User: The target is the aklanonic acid methyl ester cyclase DnrD from Legionellaceae: MTNAIEKTVRRVFDEMWNQQNAALADELFSPKTSIHFSYDQAANLQDFKEALLQWYRAFPDLTHSIDDLFVSGDKVVTRWHGHGTHRNEFSGIPATGISVFYSGITIFRLDHNQQIAEAWVYSDLNDMITKMQQSQK

The starting design is a 94-residue minibinder: SEEERKKRRKLFKKIRKLLKEIAKLLRKRGKKSSGAALFINAAMMLQNVNNIKQLEKIIKILEKILRRLEDNDDDDDEAAVSRAFADIARVLSQ

Predicted structure:
């Protein structure tokens, strides 16, 4: 059980993100998944898959690495970082060509099917956006 | 100061409400995949923003796009939201 839920979460980073495979989300996430962001915004599975496609297009070489992983009960906590190159429009910012870096913490709750039923995402994306916007000057 | 923390909490609450309303409208309008994805990115983009003047400017941008979406059920929602996010990004860079 512990190894299985850790494996699911490692595949989110190693395969879904790092191999740009949005369809894998159907295997790794519960159909009823809820993914939480700041300001009480929550994504369902379809929303999340569409966001992945936008991220892949904007940063085609984006790679995430797990820096720490902790398992407690049905939860997996990750500290991670990501890096890539800004190659296409993202959040209204035209391609800048700069190298980007961001980091965060995600808490995953896994269900009895070893799928992600909930996740809570915290990151420093605003710093990355600021650098992208500033590079246009 | 305690006054600034109280003011920021009010501004955060307002942003939370605006993002929720905008996302709801975009989901209803049939362009749901593009609109909802943009609001995921917006929520992440606005995390850790604490400057009161920036927060006030962001609220005005969000209010403007909300009014546009309430008044129009147009095919150009994605472009309008993209322009709003460009405006937010400009605020964050200042």
């Amino acid at each position: 059980m512990t190894n299985a839920i850790e494996k699911t979460v490692r595949r989110v980073f190693d395969e879904m993100w790092n191999q740009q495979n949005a369809a894998l989300a159907d295997e790794l996430f519960s159909p009823k998944t809820s993914i939480h962001f700041s300001y009480d915004q929550a994504a369902n599975l379809q929303d999340f898959k569409e966001a992945l496609l936008q991220w892949y297009r904007a940063f085609p070489d984006l790679t995430h690495s797990i820096d720490d992983l902790f398992v407690s009960g049905d939860k997996v906590v990750t500290r991670w970082h990501g890096h890539g190159t800004h190659r296409n429009e993202f959040s209204g910012i035209p391609a800048t060509g700069i190298s980007v870096f961001y980091s965060g913490i995600t808490i995953f709750r896994l269900d009895h099917n070893q799928q992600i039923a909930e996740a809570w995402v915290y990151s420093d994306l605003n710093d990355m956006i600021t650098k992208m916007q500033q590079s246009q000057k | 100061s305690e006054e600034e923390r109280k003011k920021r909490r009010k501004l955060f609450k307002k942003i939370r409400k605006l993002l929720k309303e905008i996302a709801k409208l975009l989901r209803k309008r049939g362009k749901k995949s593009s609109g909802a994805a943009l609001f995921i990115n917006a929520a992440m983009m606005l995390q850790n923003v604490n400057n009161i003047k920036q927060l006030e400017k962001i609220i005005k941008i969000l209010e403007k796009i909300l009014r546009r979406l309430e008044d129009n059920d147009d095919d150009d929602d994605e472009a309008a939201v993209s322009r709003a996010f460009a405006d937010i990004a400009r605020v964050l860079s200042q």

Where does it sit?

Reply: Binder helix 2 lies against target F37, W55 and L125, near the acidic D47 and E50. Helix 1 reaches target Y39 to Q41, and helix 4 meets the target loop around S91. All structures and effects here come from calculation, with no experimental measurement.

User: Binder N41 hydrogen-bonds to target Q54 and W55 and touches F90, M44 packs against target F37, W55 and L125, and R90 grazes target Q133. What does N41->V/M44->I/R90->T do?

Reply: Predicted affinity falls sharply, and the variant cannot be placed reliably on the target. Valine cannot make asparagine's side-chain hydrogen bonds, and isoleucine is shorter and stiffer than methionine, but the effects cannot be separated. The starting design remains the reference.

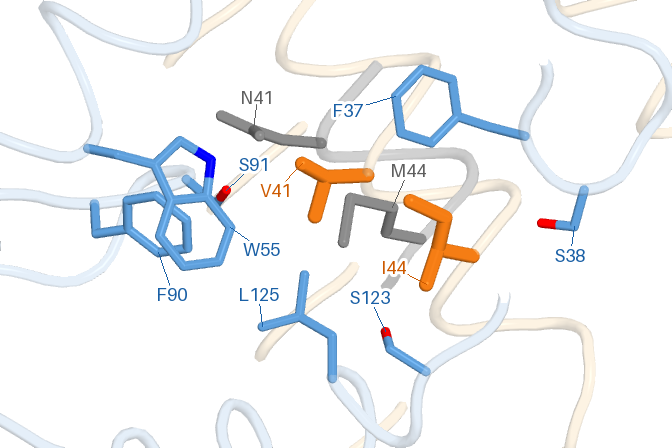
M44->I/N41->V, laid onto the earlier pose near target F37, W55 and F90, with old side chains gray, new ones orange and target residues blue. Each close-up shows one of several predicted models, with close polar atoms joined by dashes; some don't hold up in repeat predictions, and the text doesn't count them.

User: I15, in binder helix 1, rests against target Y39. What about I15->M?

Reply: Computed binding goes down. Methionine finds no lasting contact, and binder F12 and L19 also leave target Y39. The more flexible side chain may support this patch less well.

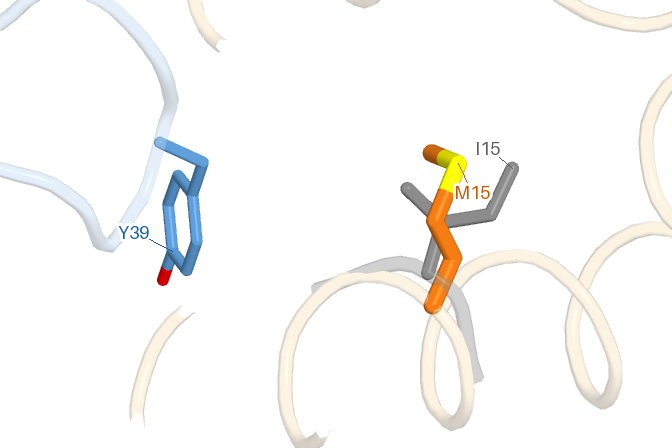
I15->M beside target Y39.

User: And I15->V/M45->L/V49->S? Besides I15's contact, M45 packs against target I129 and V49 brushes target N126.

Reply: The calculation strongly disfavors it and yields no dependable pose. Trimming or reshaping these hydrophobic side chains may spoil the fit, though no single change can be blamed.

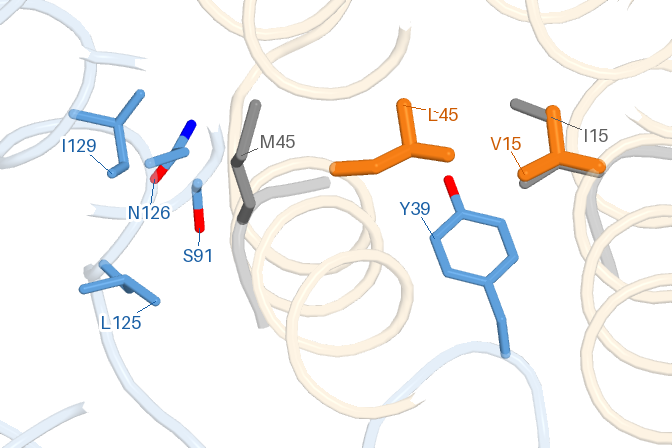
M45->L/I15->V, laid onto the earlier pose near target Y39, L125 and I129.

User: Binder R16 lies against target Y39 and D40. How does R16->Q fare?

Reply: Predicted binding is essentially unchanged. Glutamine keeps the same contacts, suggesting that the positive charge matters little here. The reference stays.

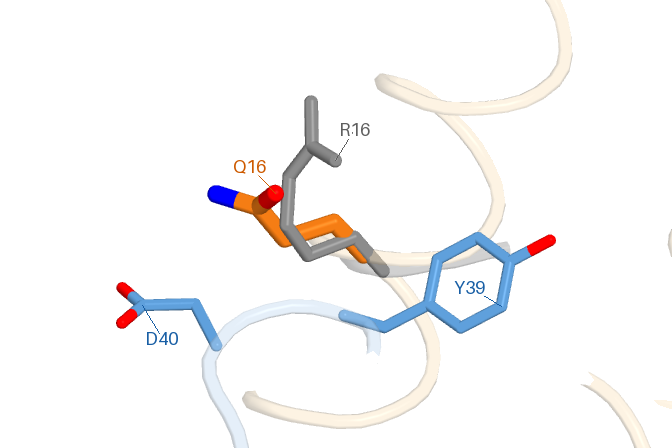
R16->Q with target Y39 and D40.

User: What about A23->K/I40->V/F85->M? A23 skims target Q41, I40 packs against target F37, A43 and D47, and F85 touches target S91.

Reply: Predicted affinity rises, and this becomes the reference. Binder K23 forms a salt bridge with target D47, V40 sits against target F37, D47 and A51, and M85 still touches target S91. Binder I15 and L19 leave target Y39, so that patch appears dispensable in this setting. The new charge pair is a plausible contributor, but it is not tested alone.

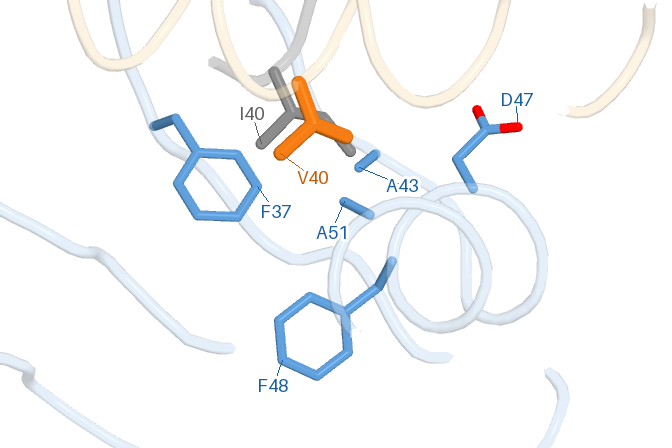
I40->V among target F37, A43, D47 and A51.

User: Binder S33 now hydrogen-bonds to target E50, S34 grazes target Q54, and A86 lies against target G92 with a backbone bond to S91. What follows from S33->E/S34->G/A86->L?

Reply: Predicted binding is reduced, although E33 gains a salt bridge with target R57. G34 makes no stable contact, and L86 only brushes the target loop, without the backbone bond. Leucine may be too bulky for so close an approach, though the other changes could contribute.

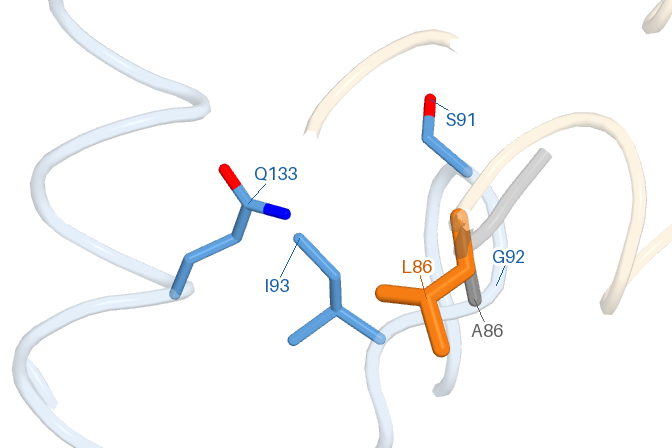
A86->L near target S91, G92, I93 and Q133.

User: How about S33->G/N48->E/S93->E? S33 bonds to target E50, N48 to the backbone of target S123, and S93 touches target T130.

Reply: Computed binding goes down. Binder E93 pairs with target K137, but the hydrogen bonds from positions 33 and 48 vanish, and binder M45 leaves target L125. The peripheral salt bridge apparently cannot offset those losses.

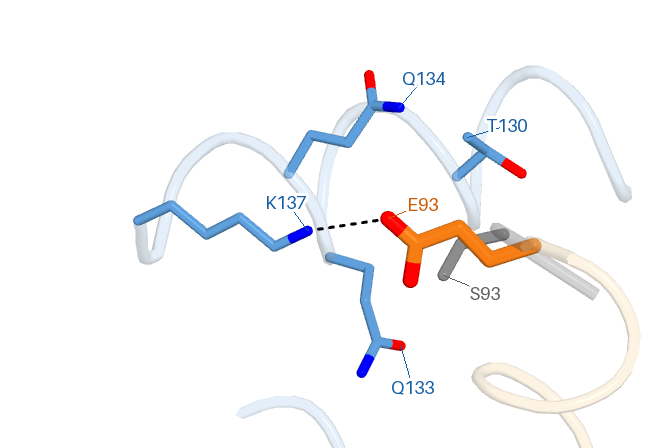
S93->E with target T130, Q133, Q134 and K137.

User: A36, in binder helix 2, presses against target D47 and E50. What does A36->G do?

Reply: Predicted affinity is higher, so the change enters the reference. The glycine backbone hydrogen-bonds to target E50, which loses binder S33 but gains a salt bridge with R27 and contact with A37. Removing the methyl group probably lets the helix approach more closely, outweighing glycine's usual cost to helix stability.

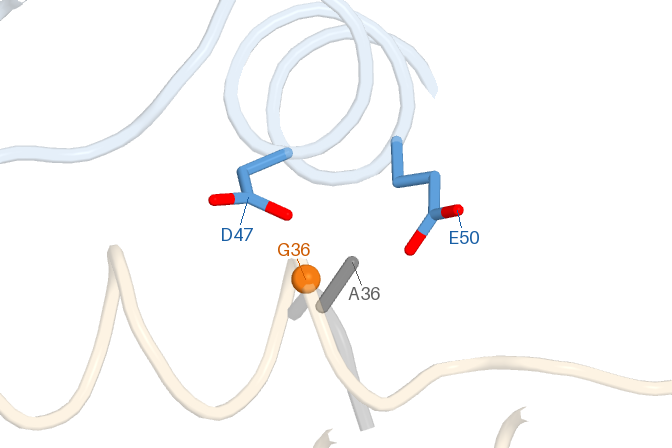
A36->G beside target D47 and E50.

User: And R90->K, where the arginine only skims target Q133?

Reply: Computed binding holds level, and the reference stays. Lysine makes the same glancing contact, as one might expect for a conservative swap at the rim.

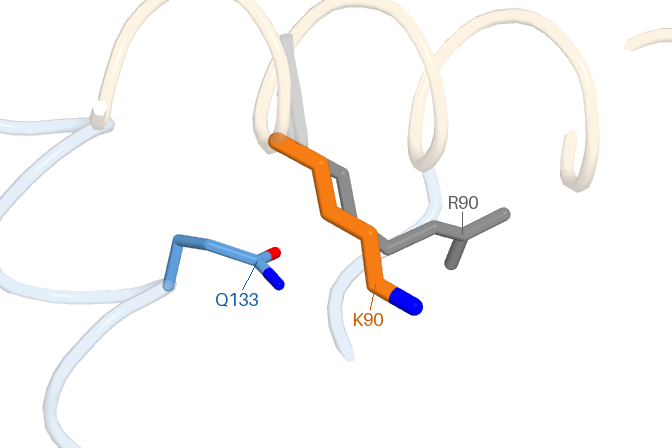
R90->K near target Q133.

User: What about N41->A alone? The asparagine still bonds to target Q54 and W55 and touches F90.

Reply: Predicted affinity falls steeply. Alanine loses these contacts and merely grazes target S91, while binder A37 leaves target A51. This suggests that asparagine's amide anchors helix 2, which also fits the earlier result with valine.

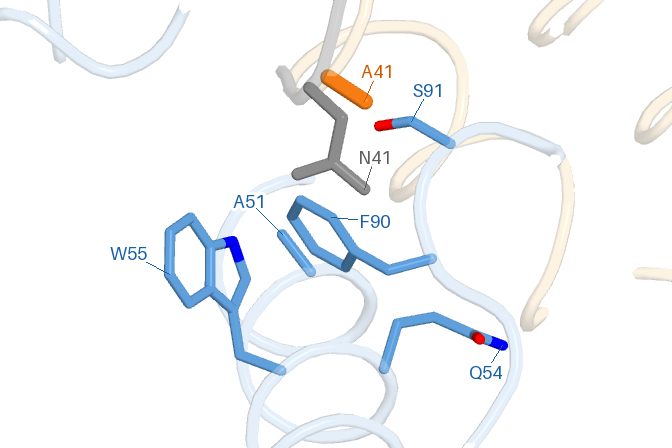
N41->A with target Q54, W55, F90 and S91.

User: Binder M45 packs against target S91, L125 and I129, Q47 bonds to the backbone of target F37, V121 and S123, and R90 grazes target Q133. How does M45->E/Q47->R/R90->Y fare?

Reply: Predicted binding is greatly reduced. E45 bonds to target S91 and N126 but leaves L125, R47 rests against target S38 and Y122 without glutamine's backbone bonds, and Y90 remains peripheral. Losing those bonds and putting a charge beside hydrophobic residues are both plausible costs.

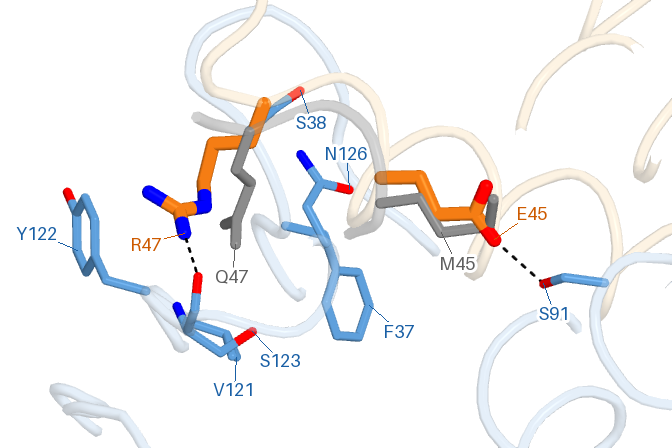
Q47->R/M45->E near target F37, S91, V121, Y122 and S123.

User: What happens with R16->Y/R27->K/A86->G? R16 bonds to the backbone of target D40 and touches Q41, R27 pairs with target D47 and E50, and A86 lies against target G92.

Reply: The calculation favors it, making it the reference. Y16 packs against target S38 and Q41, K27 keeps the salt bridge to target E50, and G86 makes a backbone-to-backbone bond with target S91. Binder K20 also bonds to target Q41. Aromatic packing and a closer approach to the loop could both help, so the credit belongs to the set.

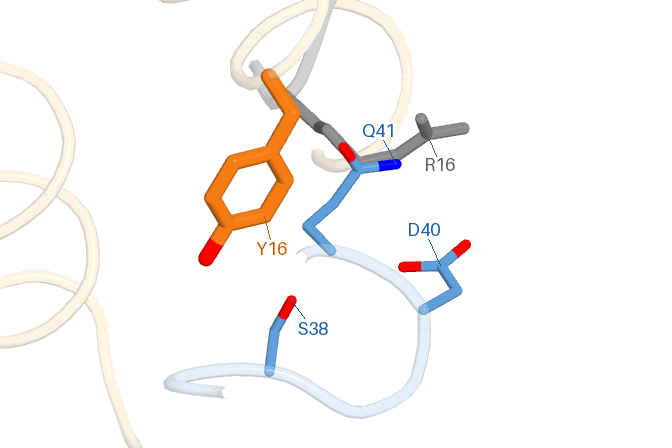
R16->Y with target S38, D40 and Q41.

User: Binder F39 lies over target A42 and A43. What about F39->Y?

Reply: Predicted affinity is about the same, so phenylalanine stays. The ring packs as before, and the added hydroxyl finds no evident partner.

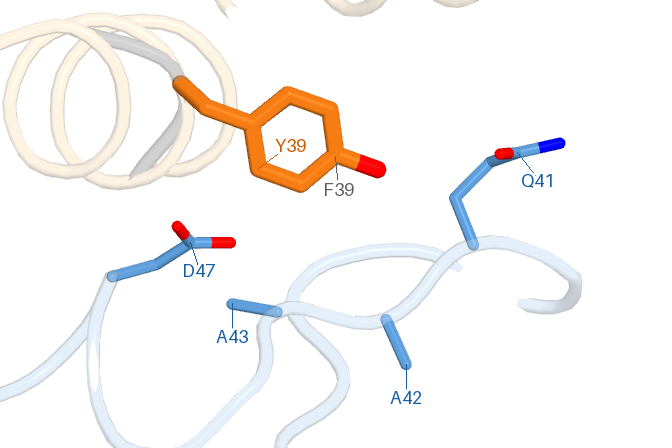
F39->Y beside target A42 and A43.

User: And A37->V? That alanine sits against target E50, A51 and Q54.

Reply: Predicted affinity is lower. Valine keeps target E50 and Q54 but loses A51, and binder G36 loses its bond to E50. The branched side chain likely holds the helix away from the target.

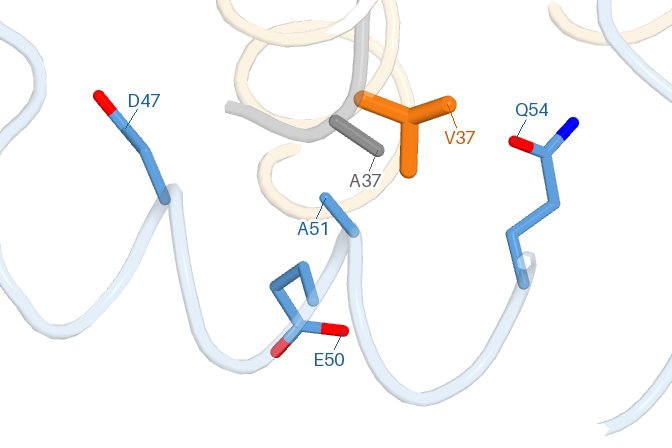
A37->V among target E50, A51 and Q54.

User: Binder S93 now touches target Q133. What does S93->A do?

Reply: Predicted binding is effectively unchanged. Alanine makes the same contact, so the hydroxyl seems unnecessary. The reference keeps serine.

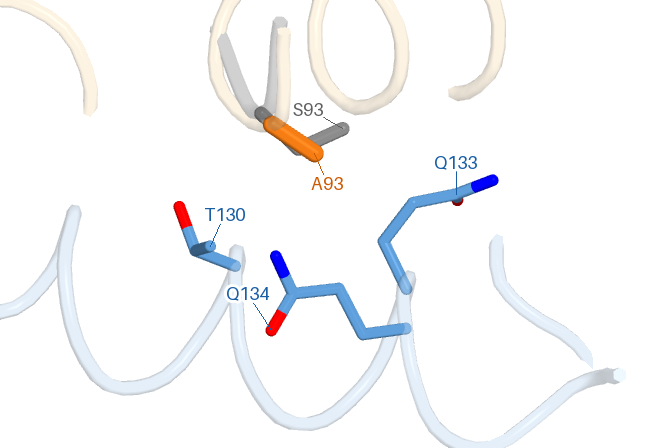
S93->A near target T130, Q133 and Q134.

User: S82, in binder helix 4, hydrogen-bonds to target E89. How about S82->T?

Reply: Computed binding hardly moves, and the change is not kept. Threonine packs against target E89 instead, so either the hydrogen bond is worth little or packing replaces it.

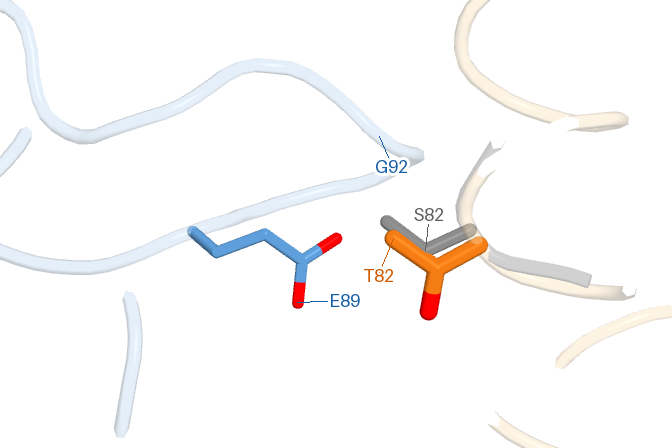
S82->T with target E89 and G92.

User: What about K23->N/Q47->L/S82->Q? K23 pairs with target D47, Q47 bonds to target F37, V121, S123 and N126, and S82 to target E89.

Reply: Computed binding goes down sharply. N23 trades the salt bridge for a hydrogen bond, Q82 still bonds to target E89, and L47 only packs against target Y122. Binder N41 also loses target Q54. Leucine's side chain cannot bond to the target backbone, a likely cost, although the lost charge pair may matter too.

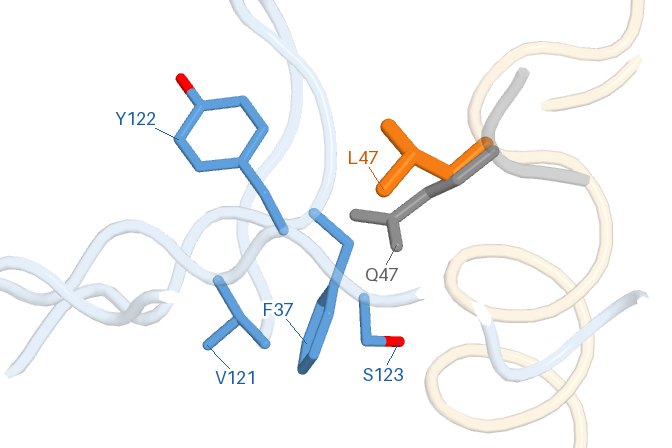
Q47->L near target F37, V121, Y122 and S123.

User: And I58->M/S82->T/L92->V? I58, in helix 3, has no lasting target contact, S82 bonds to target E89, and L92 grazes target T130.

Reply: Predicted affinity stays level, as does the reference. M58 remains off the interface, T82 packs against target E89, and V92 touches target N126. These mild swaps lie outside the central contacts, which may explain the tolerance.

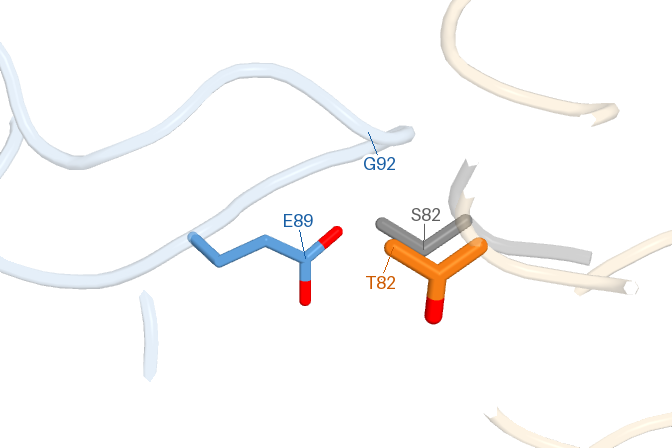
S82->T beside target E89 and G92.

User: Which design is best overall?

Reply: The one carrying R16->Y/A23->K/R27->K/A36->G/I40->V/F85->M/A86->G, which has a confidently modelled interface and far higher predicted affinity than the start: SEEERKKRRKLFKKIYKLLKEIKKLLKKRGKKSSGGALFVNAAMMLQNVNNIKQLEKIIKILEKILRRLEDNDDDDDEAAVSRAMGDIARVLSQ

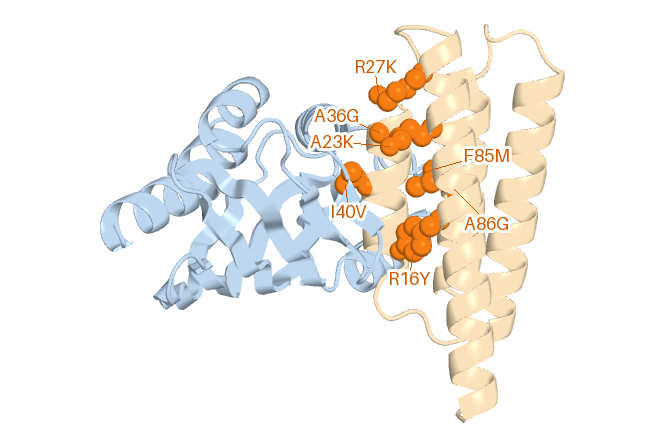
The final complex, with the target pale blue, the binder pale orange and side chains that differ from the start as orange spheres.

User: So what does this target want from a binder?

Reply: The predictions favor precise polar contacts around a hydrophobic center. Binder N41, bonding to target Q54 and W55, has the clearest support. Q47 bonds to the target backbone at F37, V121 and S123, while M44 and M45 cover target F37, W55, L125 and I129. Every variant replacing one of these is strongly disfavored, though only N41 is changed alone.

Small residues are favored where the binder comes close: G36 and A37 against target E50 and A51, and possibly G86 at target S91. The best design also sets K23 and K27 against target D47 and E50, and Y16 against target S38 and Q41, all introduced in combinations. Binder positions 39, 82, 90 and 93 tolerate conservative swaps. The calculations argue against adding bulk at close approaches, replacing the amides at 41 and 47, or giving up established contacts for salt bridges at the rim.